User: The target is a BrnT family toxin from Pseudomonadota.

Target sequence: MYVMFDPVKDVANLAKHGVALSFAEALEWAESWVWMDVRRDYGEDRQCALVPNGQRLYFVAFVDRGEVRRVISLRKANQREVKIYVDNN

Starting minibinder sequence: SFLKRLLARNEATQKEVHILKDEKELEEARAQLAFAISQLRRKIAELEAADEDDDSGEEFEEGSDAGRTFRMAFLIAALNKRYRRKIREARQ

Modelled complex:
């Protein structure tokens, strides 16, 4: 699996969330909790994940195509999302 | 309570780690799960003695006792998920 992202979205994500999209490469994807993103009709198979890195949990929105994971959004998980991760893992 | 549910999941994983084929990995898994279970049991006993509920859903300051408990639970859940995956792979 190869992580990729749009450089323009990377700048926007850093400005909005304080985390660069490139940080997705450091996430522990093998321990992720993944679901389909049904918040909107995106016209693509957009997914969401809660993914740990060390002592923090992150929320990631992404689209997979083959071996490429295109990361769209990345931020620290909030407390409710941490509880979901704990309750399902 | 959510700590009790997490404890039960870790105890179930502990019973299955013998499926791991690598001796060094098995030894590490046993040590890590035993420590995690001990931490959960200690915290559950502490909360029961204080007559407190760990499943309030309330938000916490990160540095508070509740926040530290939540961080511990997160780390233990991630540990459990890692060993669940390794056991699944070993059954192949």
């Amino acid at each position: 699996m190869y992580v990729m992202f749009d450089p323009v979205k990377d700048v926007a994500n850093l400005a909005k969330h304080g985390v660069a999209l490139s940080f997705a490469e450091a996430l522990e994807w093998a321990e992720s909790w993944v679901w389909m993103d049904v918040r909107r009709d995106y016209g693509e198979d957009r997914q969401c994940a809660l993914v740990p890195n060390g002592q923090r949990l992150y929320f990631v929105a992404f689209v997979d195509r083959g071996e490429v994971r295109r990361v769209i959004s990345l931020r620290k998980a909030n407390q409710r999302e941490v509880k979901i991760y704990v309750d399902n893992n | 309570s959510f700590l009790k549910r997490l404890l039960a999941r870790n105890e179930a994983t502990q019973k299955e780690v013998h499926i791991l084929k690598d001796e060094k990995e098995l030894e590490e898994a046993r040590a890590q799960l035993a420590f995690a279970i001990s931490q959960l049991r200690r915290k559950i006993a502490e909360l029961e003695a204080a007559d407190e509920d760990d499943d309030s859903g309330e938000e916490f300051e990160e540095g508070s006792d509740a926040g530290r408990t939540f961080r511990m639970a997160f780390l233990i859940a991630a540990l459990n998920k890692r060993y669940r995956r390794k056991i699944r792979e070993a059954r192949q």

All structures and outcomes here are computed, with variants judged by their predicted interfaces rather than by measurement.

What does R85N, in the binder's helix 3, do?

Model: The starting design has no reliable placement on the target, so R85 has no contacts to describe. Predicted binding is weaker with R85N, and the start remains the current lead. Asparagine is shorter and uncharged, but this variant is also poorly placed, so contacts cannot explain the drop.

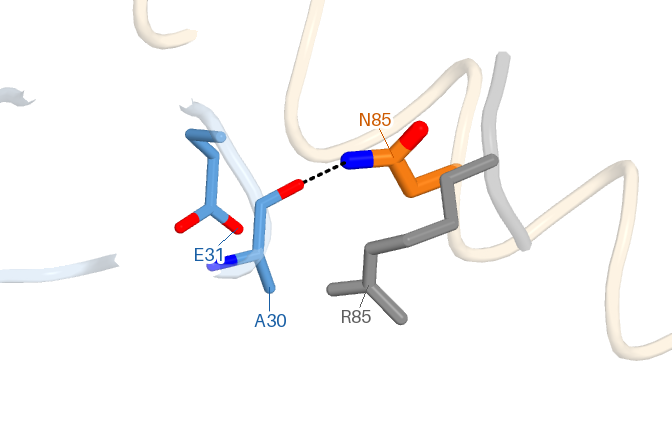
R85N is shown with target A30 and E31, with the old side chain in gray, the new one in orange and target residues in blue. Throughout, dashed lines are the polar contacts of just the one model drawn; the text follows the consensus of the predictions, so the two can differ.

User: What about R82K, on the same helix?

Model: The partners of R82 are likewise unknown. This variant comes out behind in the prediction and is set aside. Lysine keeps the positive charge with fewer hydrogen-bonding options, though without a dependable pose the cause stays open.

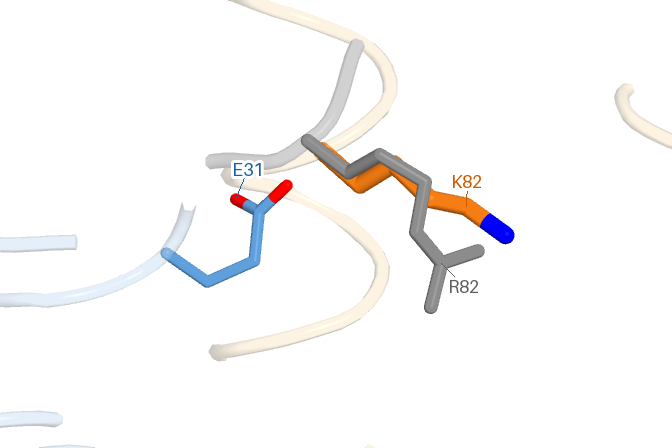
R82K is shown beside target E31.

User: And E58D/K81T?

Model: E58 lies in a binder loop and K81 in helix 3, neither with assignable contacts. The pair weakens predicted binding, so the start stays. One substitution shortens an acid and the other puts a beta-branched residue in a helix, but the placement remains uncertain and their effects cannot be separated.

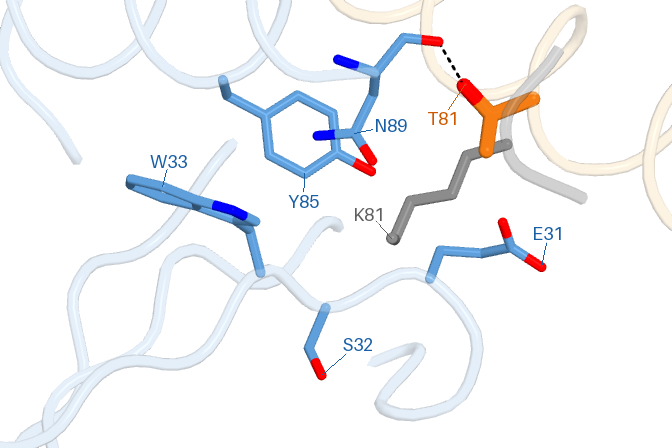
K81T is shown with target E31, S32, W33, Y85 and N89.

User: How does S56M/K81A fare?

Model: It changes loop residue S56 along with K81, again with no earlier contacts to go on. Predicted binding is stronger, and this becomes the current lead. The binder now has a defined position, with A81 resting against target E31 and N89 and M56 just grazing target K83. A small, helix-friendly alanine may let helix 3 settle closer, although neither substitution is tested alone.

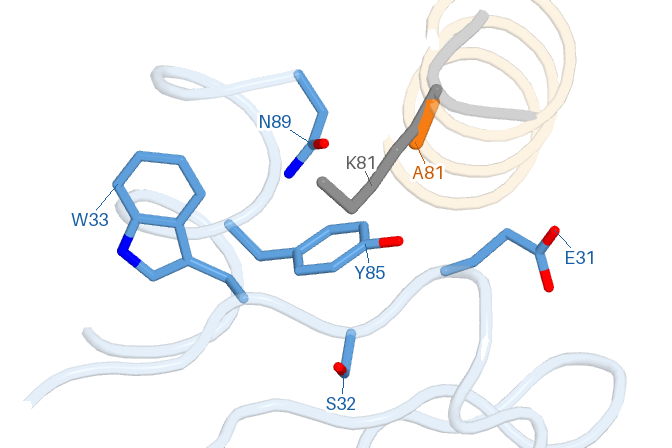
K81A is shown with target E31, S32, W33, Y85 and N89.

User: With those two in place, what does F60T do?

Model: F60, in the binder's loop, lies against target Q79 and hydrogen bonds to it through the backbone. Predicted binding is about the same, so F60 stays. Threonine keeps the backbone bond and adds another hydrogen bond to target Q79, while binder G57 loses its backbone bond to target K83. The polar gain may roughly offset the losses.

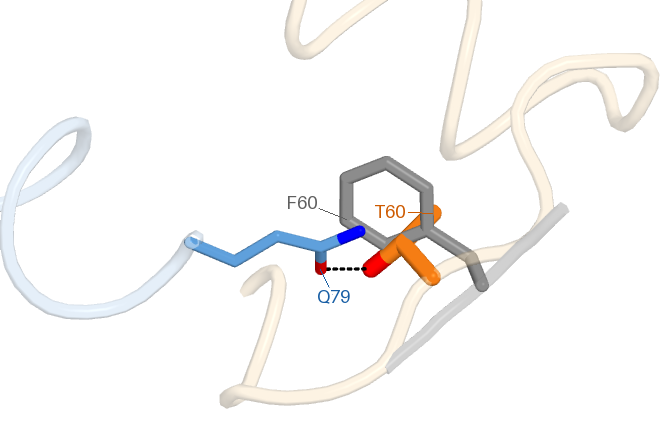
F60T is shown next to target Q79.

User: What happens with R9T/E59S?

Model: R9, in helix 1, hydrogen bonds to the backbone of target V86 and touches target D87 and N89. Binder loop residue E59 makes a backbone hydrogen bond to target Q79. The variant falls far behind the current lead in the prediction and loses its reliable placement. Threonine is probably too short to reach where arginine does, but E59S may also contribute.

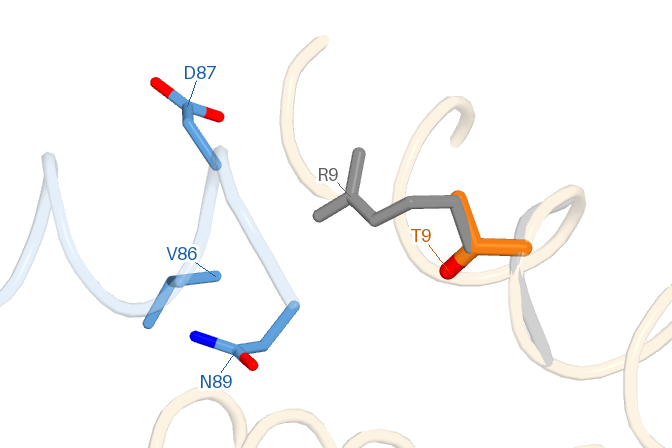
R9T is laid onto the earlier design's pose, with target V86, D87 and N89.

User: How about F2D/R9F?

Model: Both are in helix 1, where F2 leans on target V86 and R9 bonds to that residue's backbone. Predicted binding is much weaker, and the binder cannot be placed with confidence. Phenylalanine cannot supply arginine's side-chain hydrogen bond, and aspartate replaces a nonpolar contact with a negative charge near target D87. Either could be responsible.

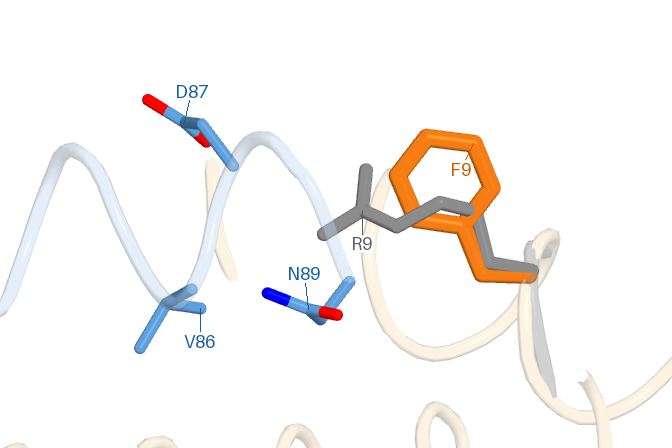
R9F is laid onto the earlier design's pose, with target V86, D87 and N89.

User: What does L75E do?

Model: L75, in helix 3, sits against Q55 in a target loop. Glutamate comes out behind in the prediction, so leucine stays. The variant has no trustworthy pose, but a plausible reason is that a charged group, which prefers water, makes a poor replacement for leucine's packing surface.

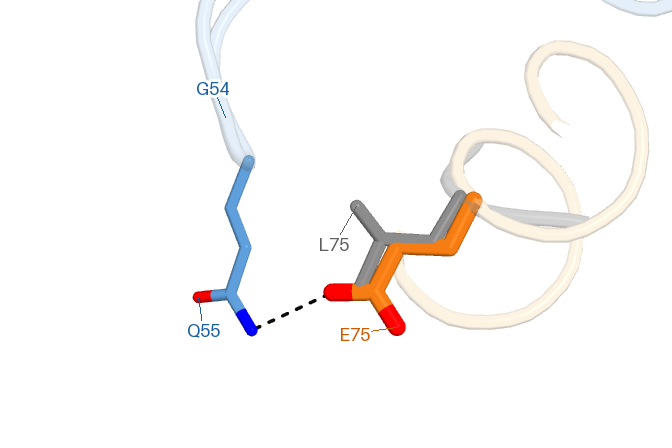
L75E is shown with target G54 and Q55.

User: And L6F/R71P?

Model: L6, in helix 1, contacts target V86. R71, in helix 3, hydrogen bonds to the backbone of target Q55 while lying near the like charge of target R56. Predicted binding is weaker, and the placement becomes uncertain. Proline removes the possible repulsion, but also gives up the hydrogen bond and tends to disrupt helices. The bulkier F6 might crowd the interface too.

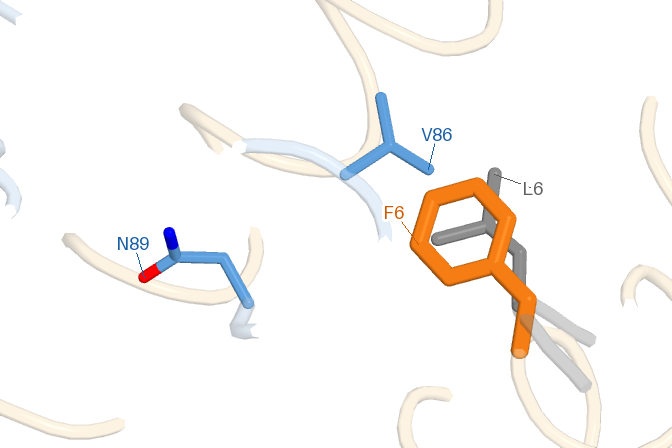
L6F is shown near target V86 and N89.

User: What comes of E62F/F74Y?

Model: Binder loop residue E62 forms a salt bridge with target R56. F74, in helix 3, nestles among target P52, Q55, R56, L57, V82 and Y85. The variant trails the current lead in the prediction, with no dependable pose. Removing the charge pair could be costly, as could pushing a hydroxyl into a largely nonpolar pocket, and this variant cannot distinguish the two.

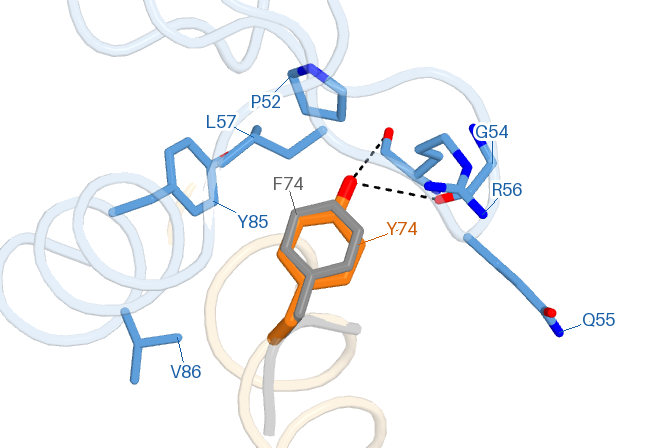
F74Y is shown among target residues including P52, Q55, R56, L57 and Y85.

User: What about F70L?

Model: F70, in helix 3, lies against Q79, V82 and K83 on a target helix. Predicted binding is much stronger, and F70L joins S56M/K81A in the current lead. Leucine touches the same target residues, while binder F2 and F60 gain contact with target K83 and binder A73 with target V86. This suggests that a smaller hydrophobic side chain lets the surrounding surfaces close together.

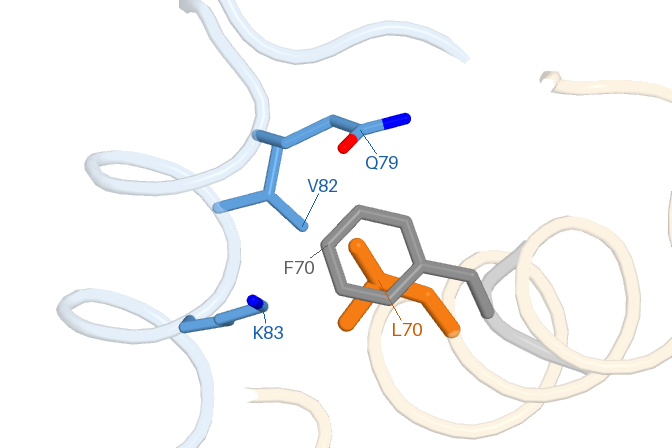
F70L is shown with target Q79, V82 and K83.

User: On that background, how does F2R do?

Model: F2 now touches target K83, V86 and D87. Arginine comes out ahead in the prediction and is carried forward. It keeps those contacts and adds a salt bridge to target D87. Meanwhile, binder R5 loses its own bridge to that aspartate, binder R9 stops touching it, and binder L6 leaves target V86. Arginine's combination of a long packing surface and a charged tip apparently outweighs these losses.

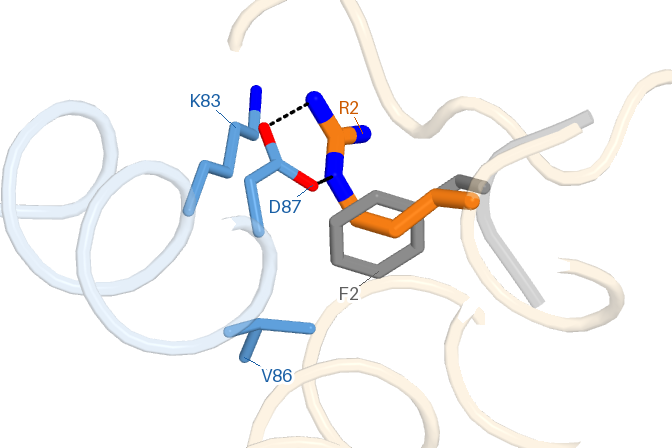
F2R is shown with target K83, V86 and D87.

User: What does R2W/F60Q do?

Model: R2 has the contacts just described, and F60 rests on target Q79 and K83. Predicted binding is weaker, so neither substitution is kept. W2 touches only target V86, while Q60 retains the backbone bond and packing with target Q79 but loses target K83. Binder R5 regains its bridge to target D87, and binder E62 loses its bridge to target R56. Reduced contact with target K83 may matter, but the blame cannot be assigned to one substitution.

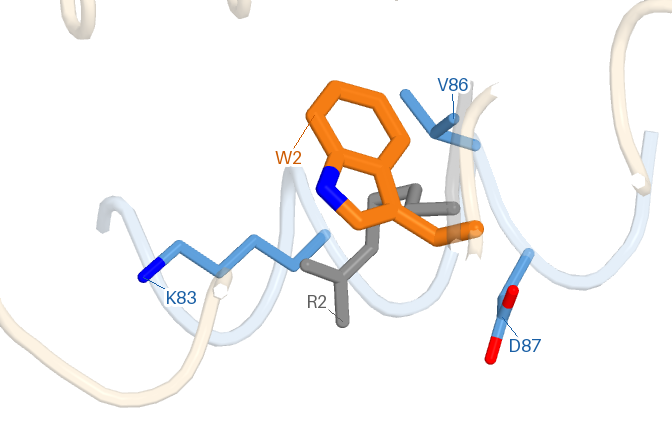
R2W is shown beside target K83, V86 and D87.

User: And I19L?

Model: I19 is in helix 1 and has no consistent contact with the target. The prediction is essentially unchanged, and the current lead keeps isoleucine. Leucine makes no lasting contact either, as expected for a conservative swap away from the interface.

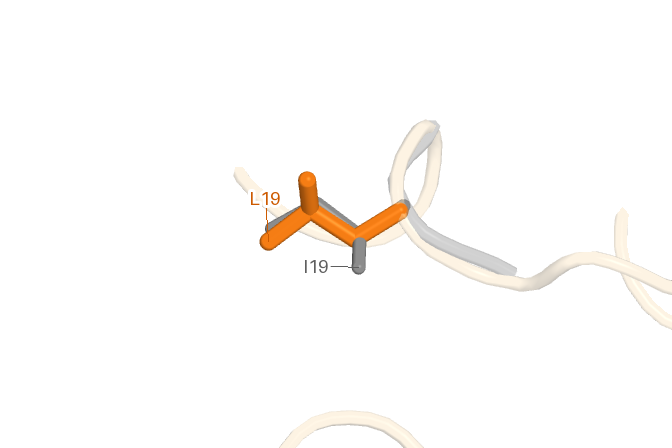
I19L is shown with no target residue close enough to draw.

User: How does R2N compare?

Model: R2 lies along target K83, V86 and D87, pairing its charge with the aspartate. Asparagine comes out behind in the prediction, so arginine stays. N2 only brushes target D87. As a single substitution, it supports the idea that this position benefits from reach and positive charge, though it removes both at once.

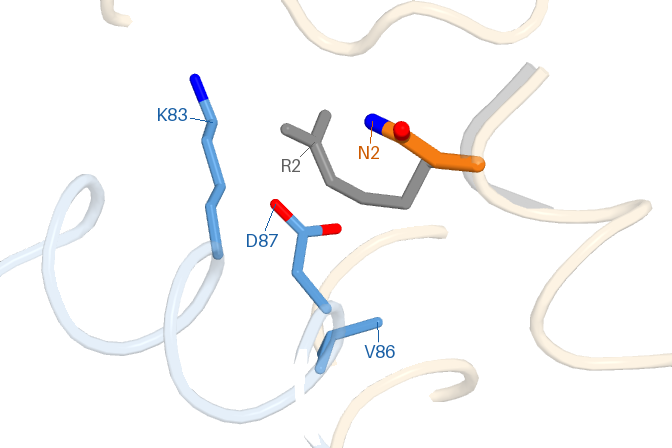
R2N is shown with target K83, V86 and D87.

User: What happens with F74N?

Model: F74 spans target P52, Q55, R56 and L57 on the strand and loop side of the site, and target V82 and Y85 on the helical side. Predicted binding is far weaker, and phenylalanine is retained. The variant has no reliable placement, probably because a small polar side chain leaves this central pocket unfilled.

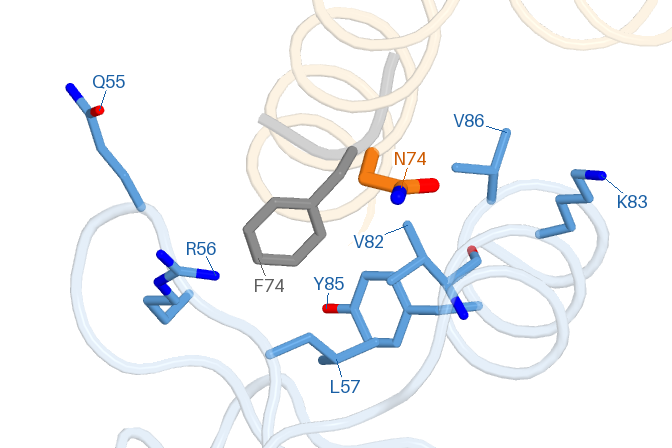
F74N is laid onto the earlier design's pose, with target residues including Q55, R56, L57, V82 and Y85.

User: What does R82K do in the current lead?

Model: Here R82 rests against target E31. The variant comes out about level in the prediction and is not adopted. Lysine keeps that contact, so either long, basic side chain seems adequate. The same substitution weakens predicted binding in the starting design, a difference the contacts do not explain.

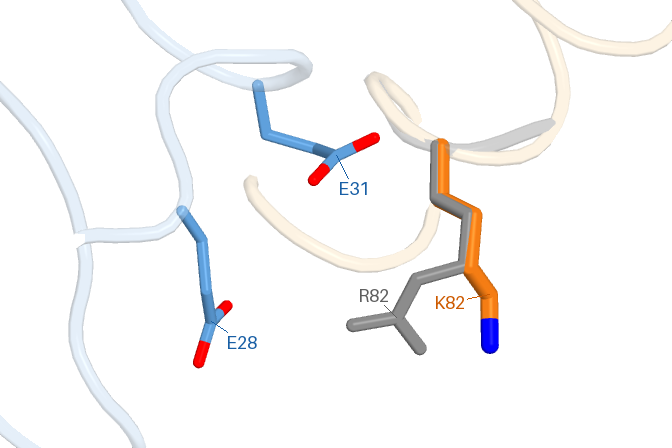
R82K is shown with target E28 and E31.

User: How about L70D?

Model: L70 fits against target Q79, V82 and K83. Aspartate drops far behind in the prediction, so leucine stays. D70 makes only glancing contact with target Q79, and binder F60 loses target K83. Although that lysine might seem to invite an acid, the position appears to need nonpolar packing against target V82. Being smaller than phenylalanine is evidently not enough.

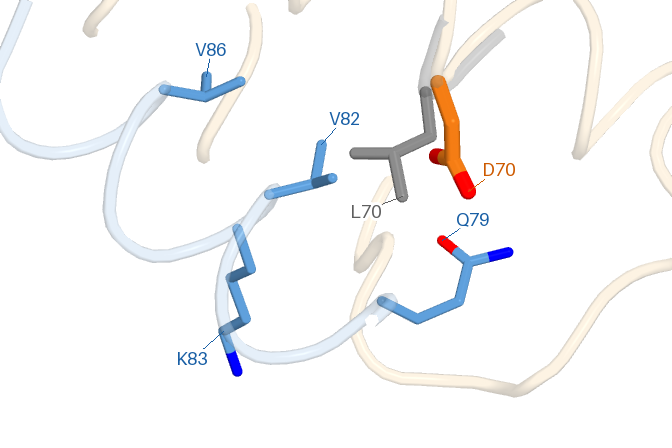
L70D is shown with target Q79, V82, K83 and V86.

User: And R85Y?

Model: Binder R85 touches target A30 and forms a salt bridge with target E31. Predicted binding holds roughly steady, and the current lead is unchanged. Tyrosine keeps the contact with target A30 but gives up the bridge, and the one between binder E62 and target R56 also disappears. Neither charge pair seems essential in this background.

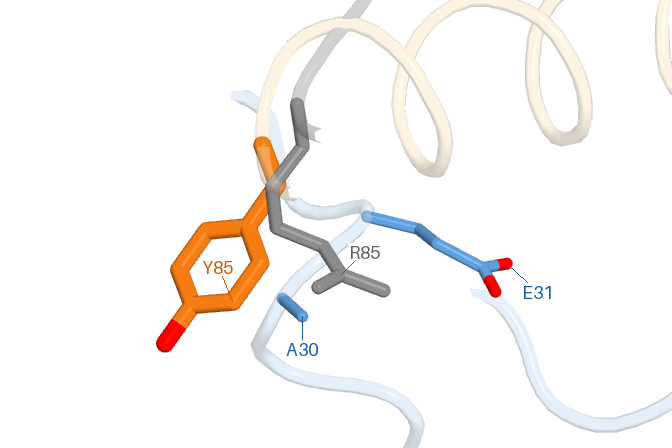
R85Y is shown beside target A30 and E31.

User: Which design is best overall?

Model: The design carrying F2R/S56M/F70L/K81A ranks highest, with a confidently modelled interface and much stronger predicted binding than the start.

Its sequence is: SRLKRLLARNEATQKEVHILKDEKELEEARAQLAFAISQLRRKIAELEAADEDDDMGEEFEEGSDAGRTLRMAFLIAALNARYRRKIREARQ

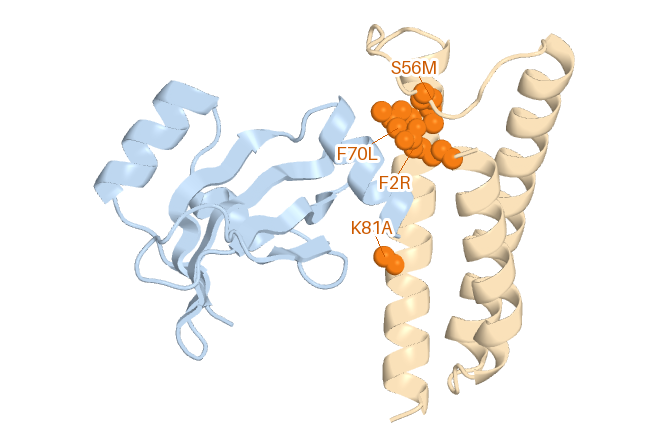
The whole final complex is shown with the target in pale blue, the binder in pale orange and the side chains that differ from the start as orange spheres.

User: What does this target want from a binder?

Model: The predictions favor a hydrophobic face on binder helix 3. Phenylalanine at 74 fills the space between the target's strands and helix, leucine at 70 suits the surface around target V82 better than phenylalanine, and leucine at 75 covers target Q55. Alanines at binder 73, 77, 78 and 81 lie close to the target, suggesting that small side chains suit these spots, though A81 is only tested together with M56.

Around that core, the predictions favor long, basic residues on helix 1, with R2 pairing with target D87 and R9 reaching the backbone of target V86. The evidence for R9 comes only from paired substitutions. Binder positions 60, 82 and 85 are more forgiving, accepting threonine, lysine and tyrosine respectively once the pose is established.

The clearest things to avoid are short polar or acidic residues at binder 70 and 74, followed by an acid at 75 and a short, neutral side chain at 2. Proline within helix 3 and tyrosine at 74 also deserve caution, although each accompanies weaker predicted binding only as part of a pair.